This site posed a mixed chemical problem: a binder had to cover exposed hydrophobic side chains, spread over helices and loops, while accommodating the charged residues around them. The target was a tautomerase cis-CaaD-like domain-containing protein from leotiomyceta, possibly a single domain of it, and the binder was a 69-residue minibinder. All structures and binding outcomes here were computed, and none was measured.

Target sequence: MPLWLIFHPDGTFEDDASKAAFSADITKYYTRIGLPAFYVVVNFIKMSENTVWVGGEKPKKPFIRITIDHIAVNLPNDDKIYRKAADGLDAVMKPHIDDKGYRSEFHVNETERRLWKIDGLHAPPFGSEEEKTWARDNRASPWEKSSL

Starting binder: MKEEIIEKMKKELDEAVKELKEALKEGEVPDDETIFIALYLVRQVMNKFNYDDQEDFNELVKFMFDRLN

Backbone model:
């Protein structure tokens, strides 16, 4: 996990090509640092008519709301680091949101990794040899403490 | 002992930064990769020293982030 919940109105992200392009850019962002590609989960959640309200009004342009959960590695509590990370995520989104004339808002939740399992296994520590194996194979596999 | 180990890790991180910058064609880390490179390098060095303390991990990541910018 990174988990991206992409809440989008009708008329946006309607075709497989647009979803695939955005999902690929999100996945590439995380695999550059060695995270397994399969950690990255993207859900496109289409919002029904009249279910999106911003400031008490219906948006005039398509409005995309994104919740991101980070669990594999968390950041230090530091203003400069948080700003840099948010700018990096914003850059990933730009071709798929801003460049299409959409408005957006996102935020990141950082969550407890000990409360995380994939295919019934605990994930190996960030940067471990076991995690490198998961990244190479692009799947979860048993390791010494995967069931403890 | 703790301060001594942390200083040794900082020296190793400084050497890793120098080597990374020399390997890069223009001597600069891509701006959007800085924090992830810091996370990765710090974890690798701490693993080498068999050292696992979250507060010190966070402090070393901040140290590396400043060095990479």
């Amino acid at each position: 996990m990174p988990l991206w919940l992409i809440f989008h109105p009708d008329g946006t992200f309607e075709d497989d090509a647009s979803k695939a392009a955005f999902s690929a850019d999100i996945t590439k962002y995380y695999t550059r640092i060695g995270l397994p590609a399969f950690y990255v989960v993207v859900n496109f959640i289409k919002m029904s008519e009249n279910t999106v309200w911003v400031g008490g009004e219906k948006p005039k342009k398509p409005f995309i709301r994104i919740t991101i959960d980070h669990i594999a590695v968390n950041l230090p509590n530091d203003d400069k680091i948080y700003r840099k990370a948010a700018d990096g995520l914003d850059a990933v989104m730009k071709p798929h949101i801003d460049d299409k004339g959409y408005r957006s808002e996102f935020h990141v939740n950082e969550t407890e990794r000990r409360l995380w399992k994939i295919d019934g296994l605990h994930a190996p520590p960030f940067g471990s040899e076991e995690e490198k194996t998961w990244a190479r194979d692009n799947r979860a596999s048993p390791w010494e403490k995967s069931s403890l | 002992m703790k301060e001594e180990i942390i200083e040794k890790m900082k020296k190793e991180l400084d050497e890793a930064v120098k080597e990374l910058k020399e390997a890069l064609k223009e001597g600069e880390v891509p701006d959007d990769e800085t924090i992830f490179i810091a996370l990765y390098l710090v974890r690798q060095v701490m693993n080498k020293f068999n050292y696992d303390d979250q507060e010190d991990f966070n402090e070393l990541v901040k140290f590396m982030f400043d060095r990479l910018n």

In the starting model, binder helix 2 laid I35, F36 and L39 across a surface formed by target Y29, I33, V73, L75, I81 and F126. Nearby binder carboxylates paired with target R32 and K84, while helix 3 covered target P76 and the helix following it. Each mutant was made from the best design at that point, called the parent.

## Mutant 1

Here was the deal with F36W+L39K+N58F+F65N: it was predicted to bind far worse than the parent. No reliable complex emerged, so only the old contacts offered clues. Binder L39 had rested on target V73, L75 and F126, an awkward place for lysine's charge, and asparagine could hardly reproduce the broad contact of binder F65 with target K80, I81 and K84. Either replacement may have contributed.

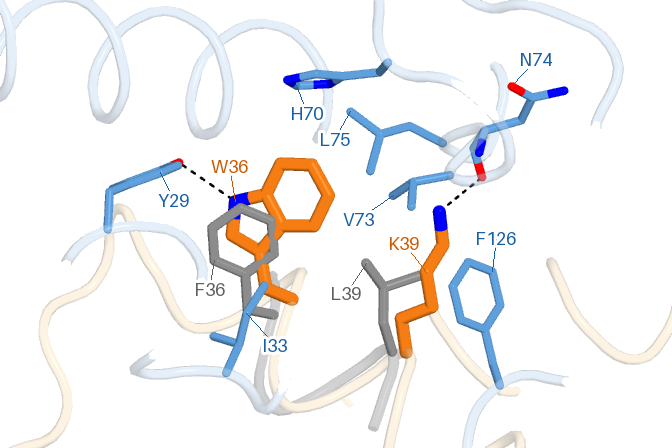
F36W and L39K are shown with old side chains in gray, new ones in orange, and target Y29, I33, H70, V73, N74, L75 and F126 in blue. Only one of the repeated predictions is pictured each time, with dashes for its possible hydrogen bonds; the text follows the consensus of the predictions, so the two can differ.

## Mutant 2

With R43V+N69Q, predicted engagement with the target faded. Binder R43 had lain against target F126, whereas the terminal N69 had only grazed target K84. The mutant could not be placed with confidence, but short, branched valine plausibly lacked the reach to meet that aromatic ring.

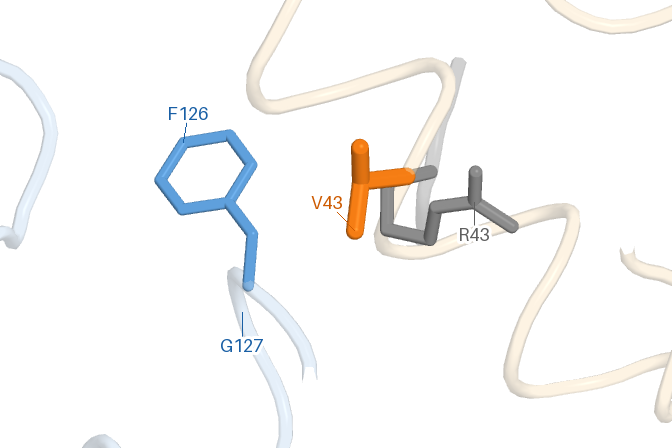
R43V is shown with target F126 and G127.

## Mutant 3

I35P+Y40R, compared with the parent, was predicted to enhance affinity greatly. Binder Y40 had only brushed the target, but arginine there formed a salt bridge with target E131, hydrogen-bonded to the backbone of I33 and G34, and lay against G34 and F126. Its long stem and charged tip seemed well matched to this mixture of carbonyls, carboxylate and ring.

Proline shifted binder position 35 from target L75 and I81 to K84 and A85. It sat near the start of helix 2, where helices tolerate it best. Binder E33 also gained contact with target Y29 and I33, and binder F36 with target H70, suggesting that the helix had settled differently. Neither replacement was tested alone, and both were carried forward in the new parent.

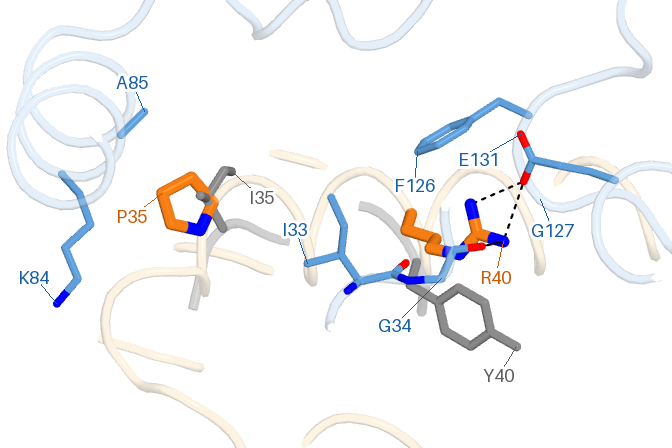
Y40R and I35P are shown with target I33, G34, K84, A85, F126, G127 and E131.

## Mutant 4

Once F36N+L39Q+R40Y+F57W was in the sequence, computed affinity was far lower, and the binding geometry was uncertain. Binder F36 and L39 had covered the hydrophobic middle of the site, including target V73 and L75. Polar amides were probably poor substitutes there, and tyrosine could not supply the charge that had paired binder R40 with target E131.

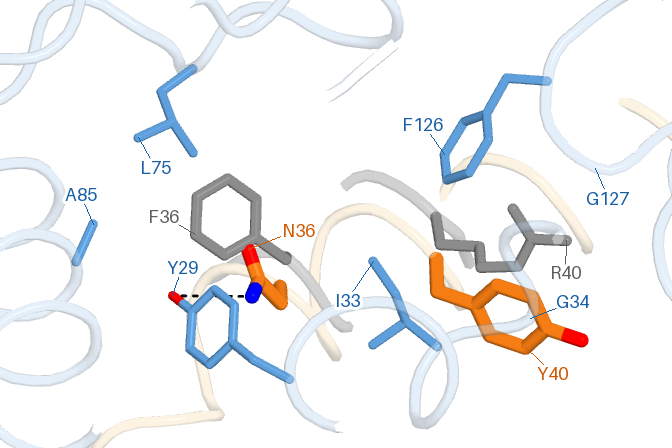
F36N and R40Y appear beside target Y29, I33, G34, L75, A85, F126 and G127.

## Mutant 5

When D31I+P35W+F36M+R40W was made, predicted recognition of the target deteriorated sharply. Binder I31 lost the salt bridge to target K84, and binder W40 touched target I33 without arginine's polar bonds. Binder M36 kept only target Y29 and I33, although W35 added target L75. The lost polar interactions may have outweighed anything the extra hydrophobic bulk offered.

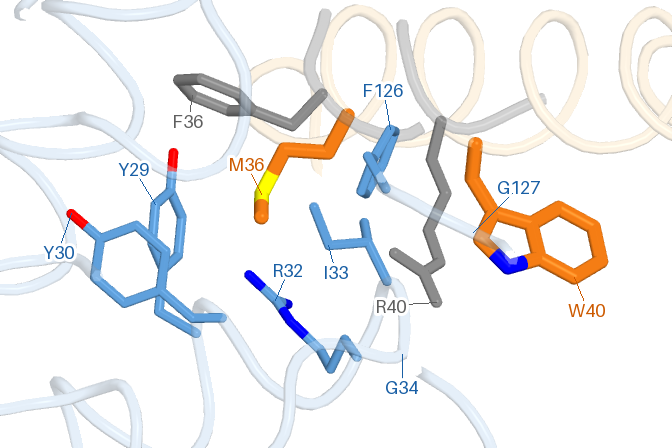
F36M and R40W appear beside target Y29, Y30, R32, I33, G34, F126 and G127.

## Mutant 6

The story with K11A+E33D+R43K+Y51D was much weaker predicted binding. Binder D33 kept the salt bridge to target R32 but lost glutamate's packing, while binder K43 still met target F126. Elsewhere, binder P35 left target A85, and binder R40 lost its bond to the target I33 backbone. Binder positions 11 and 51 had no lasting target contact, so any effect from them was presumably indirect.

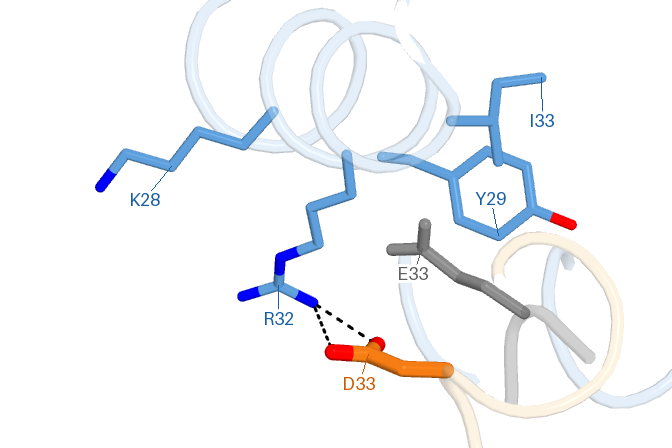
E33D is shown with target K28, Y29, R32 and I33.

## Mutant 7

For F36W+N58V+K62S+F65W, modelled engagement faded badly, leaving no trustworthy structure of the complex. Both binder phenylalanines had fitted against the target, and tryptophan may have been too bulky at either site. The replacements at binder positions 58 and 62 also altered side chains that had covered target P76.

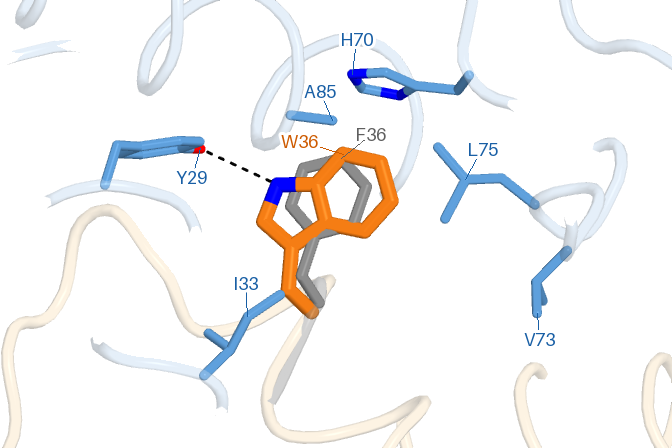
F36W is shown with target Y29, I33, H70, V73, L75 and A85.

## Mutant 8

Relative to the parent, E33D+Q44E was predicted to reduce affinity. The shorter binder D33 again held its salt bridge to target R32 while giving up packing against Y29, R32 and I33. Binder E44 no longer touched target G127, and binder R40 lost its bond to the target I33 backbone. A new hydrogen bond from binder N47 to the target G127 backbone apparently did not compensate.

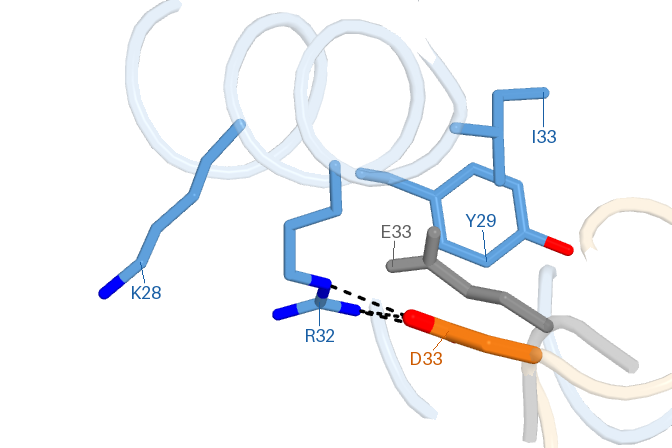
E33D appears beside target K28, Y29, R32 and I33.

## Mutant 9

With R40L+N58F+K62Q+F65H in place, expected affinity was much lower. There was no dependable model of the new contacts. Leucine could not make the salt bridge or hydrogen bonds of binder R40, and the other replacements changed the face of helix 3 that met target P76 and I81, so both helices may have lost their footing.

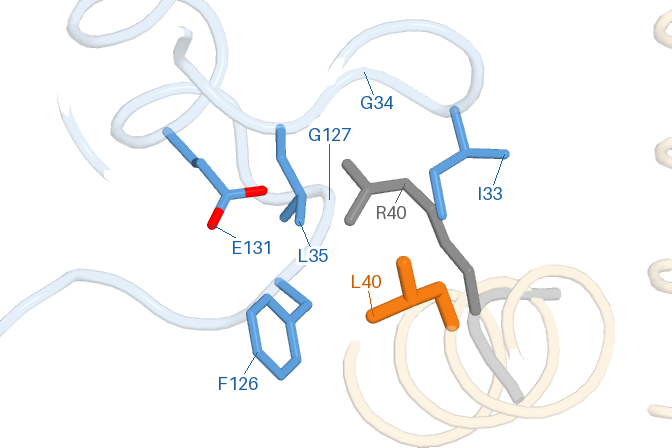
R40L is shown with target I33, G34, L35, F126, G127 and E131.

## Mutant 10

When R40Y+F65I was introduced, computed recognition deteriorated greatly. Binder Y40 looked well accommodated, packing against the target and hydrogen-bonding to its G34 backbone and E131, but a neutral bond had replaced a salt bridge. Binder I65 kept target I81 and lost K80 and K84, whose long aliphatic stems can support an aromatic ring. Either loss could have explained the result.

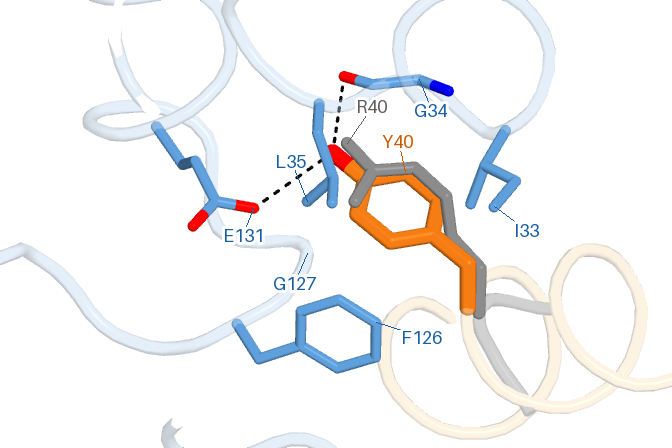
R40Y is shown with target I33, G34, L35, F126, G127 and E131.

## Mutant 11

The verdict on M9Q+R43G was far worse predicted binding. Glycine left binder position 43 with only a glancing contact to target F126, and binder E33 lost packing against target R32 and I33. Glycine also tends to destabilize helices. Binder M9, in helix 1, made no persistent target contact, though replacing it might have disturbed the binder's own fold.

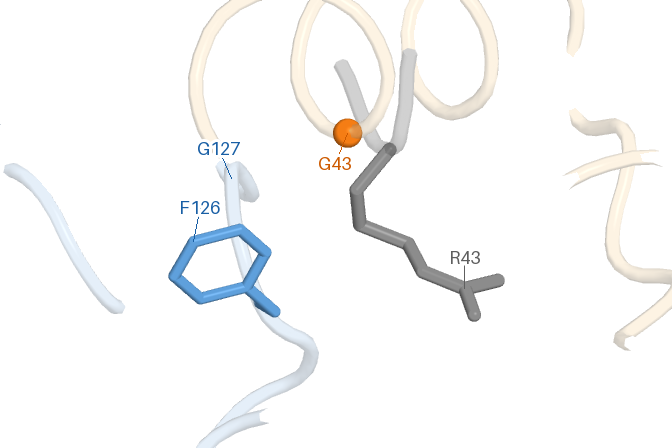
R43G appears beside target F126 and G127.

## Mutant 12

The D32S+E33W+F36Y+F65P mutant's predicted engagement fell steeply. Binder Y36 retained phenylalanine's contacts and added a hydrogen bond to target H70. However, binder W33 abandoned target R32 for K84, and the salt bridge from binder D31 to that lysine disappeared. Binder P65 reached only target I81, and a proline this late in helix 3 probably disrupted backbone hydrogen bonding.

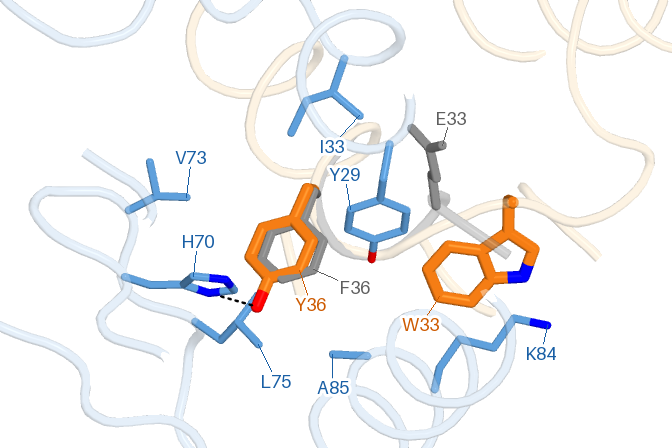
F36Y and E33W are shown with target Y29, I33, H70, V73, L75, K84 and A85.

## Mutant 13

D31N+F36L+L39F+F65L, set against the parent, was predicted to lower affinity. The leucines covered less than the rings they replaced, with binder L36 keeping only target I33 and binder L65 only target I81. Binder N31 made a hydrogen bond to target K84 in place of a salt bridge. Binder F39 extended its coverage to target N74, seemingly too little to offset the losses.

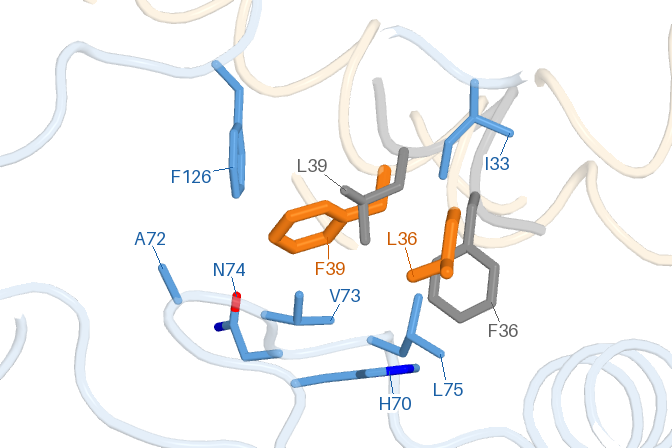
F36L and L39F are shown with target I33, H70, A72, V73, N74, L75 and F126.

## Mutant 14

Once D31E+E33D+P35V+L39A was present, modelled affinity was far lower. Both acidic replacements kept their salt bridges, and binder V35 held proline's contacts while adding target L75. The clearest loss was at binder A39, which scarcely reached target V73 and L75 and missed F126. Binder R40 also left target F126, so poorer hydrophobic coverage was a reasonable explanation.

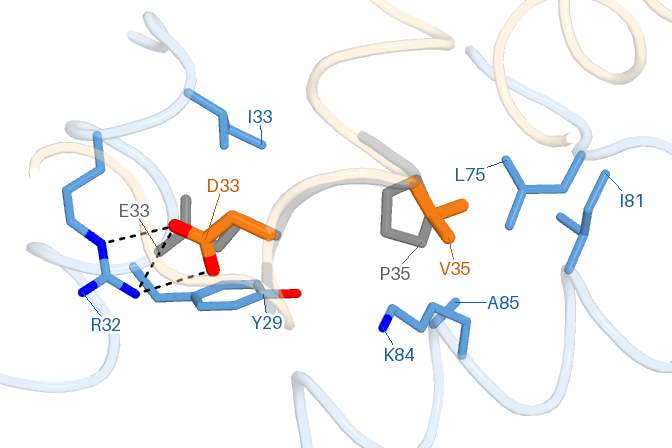
E33D and P35V appear beside target Y29, R32, I33, L75, I81, K84 and A85.

## Mutant 15

When D32T+L39A+V42A+K62I was made, predicted recognition deteriorated. Binder T32 settled against target G88, binder I62 maintained contact with target P76, and binder position 42 stayed out of the interface. Alanine at binder position 39 again left target V73, L75 and F126 largely without leucine's coverage, making it the likeliest cause, though it was not tested alone.

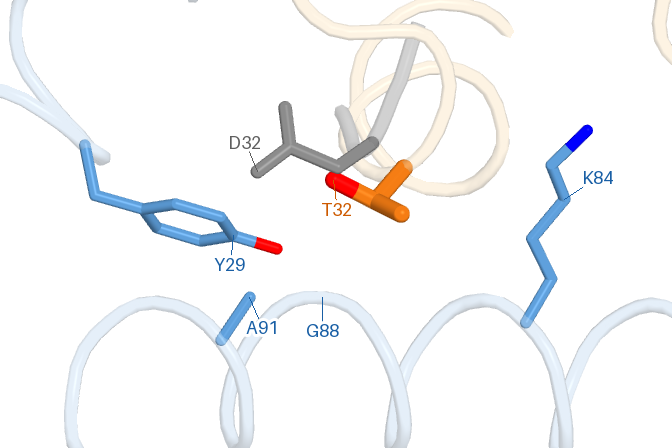
D32T is shown with target Y29, K84, G88 and A91.

## Mutant 16

Here was the deal with D32T+E33D+F36M+K62I: it was predicted to bind better, and it became the parent. Binder T32 packed against target D87 and G88, where aspartate had made little contact and might have been repelled by D87. Binder I62 spanned target P76 and D78. The flexible binder M36 lay against target Y29, Y30 and I33, giving up H70, V73, L75 and A85.

Binder D33 kept the salt bridge to target R32, and binder N47 gained a bond to the target G127 backbone. Binder R40 shifted away from target G34, F126 and E131 to rest on I33 and bond to the R32 backbone. With gains and losses so mixed, the contacts did not single out a cause. Each replacement had also appeared in a losing mutant, so its companions seemed to matter.

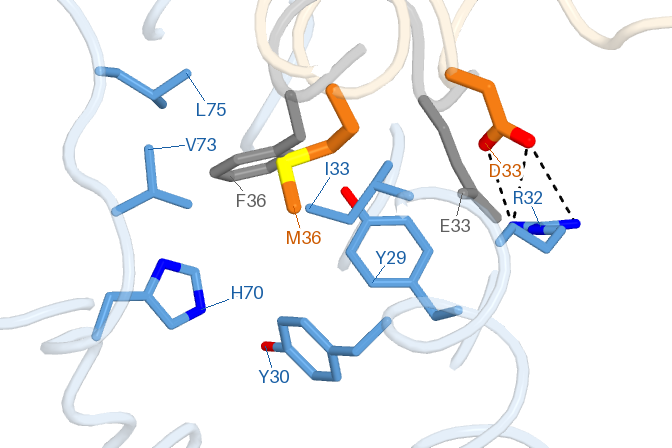
F36M and E33D are shown with target Y29, Y30, R32, I33, H70, V73 and L75.

## Mutant 17

With R40F+N58Y+I62N+F65M, computed engagement dropped far below that of the new parent. Binder F40 touched target M1, I33, L35 and F126 but lost arginine's backbone bond, while binder Y58 added target L75. Meanwhile, binder N62 only skimmed the surface, M65 kept just target I81, and binder M36 left target Y29 and Y30. The new rings may have gained their contacts at the expense of the existing fit.

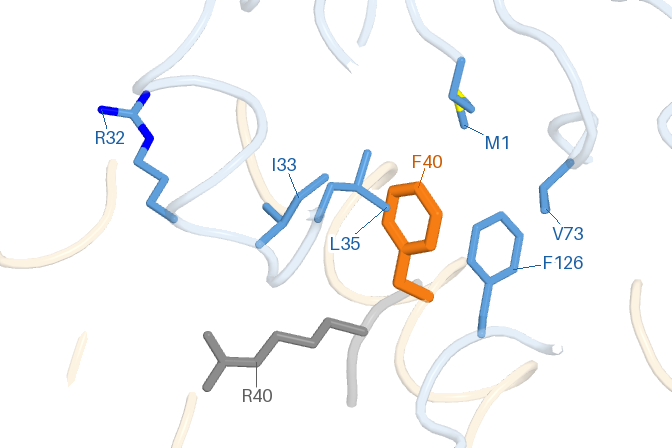
R40F is shown with target M1, R32, I33, L35, V73 and F126.

## What this target wanted

The best design was mutant 16, which carried D32T+E33D+I35P+F36M+Y40R+K62I relative to the start. It was predicted to bind far better than the starting binder, with a confidently modelled interface.

Final sequence: MKEEIIEKMKKELDEAVKELKEALKEGEVPDTDTPMIALRLVRQVMNKFNYDDQEDFNELVIFMFDRLN

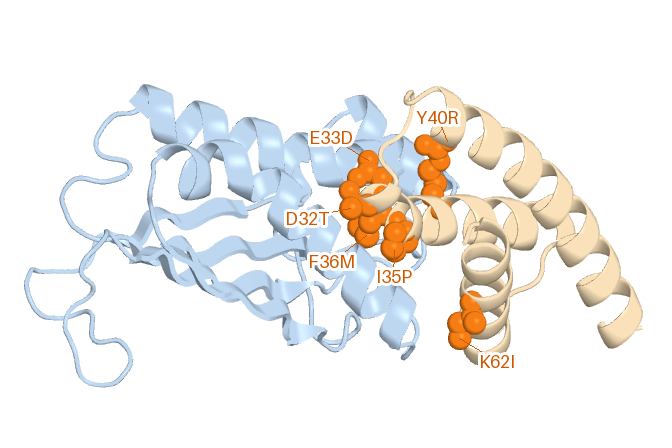
The final complex is shown with the target in pale blue, the binder in pale orange, and side chains that differ from the start as orange spheres.

The predictions favored a hydrophobic center on binder helix 2: methionine or phenylalanine at 36 against target Y29 and I33, and leucine at 39 across target V73, L75 and F126. They favored proline at binder position 35 together with arginine at 40, which offered both packing and hydrogen bonds, and another arginine at 43 to reach target F126.

At the edges, the preferred design had acids at binder positions 31 and 33 for target K84 and R32, with a small neutral threonine between them beside target D87. On helix 3, binder N58, V61 and I62 covered target P76, and the binder F65 ring spanned target K80, I81 and K84.

The predictions disfavored mutants that made binder position 39 tiny or polar, removed the charge at 31, 33 or 40, shortened R43, or replaced F65. Because every mutant combined replacements, these preferences were best supported as combinations, and extra contacts at one position often accompanied a worse prediction overall.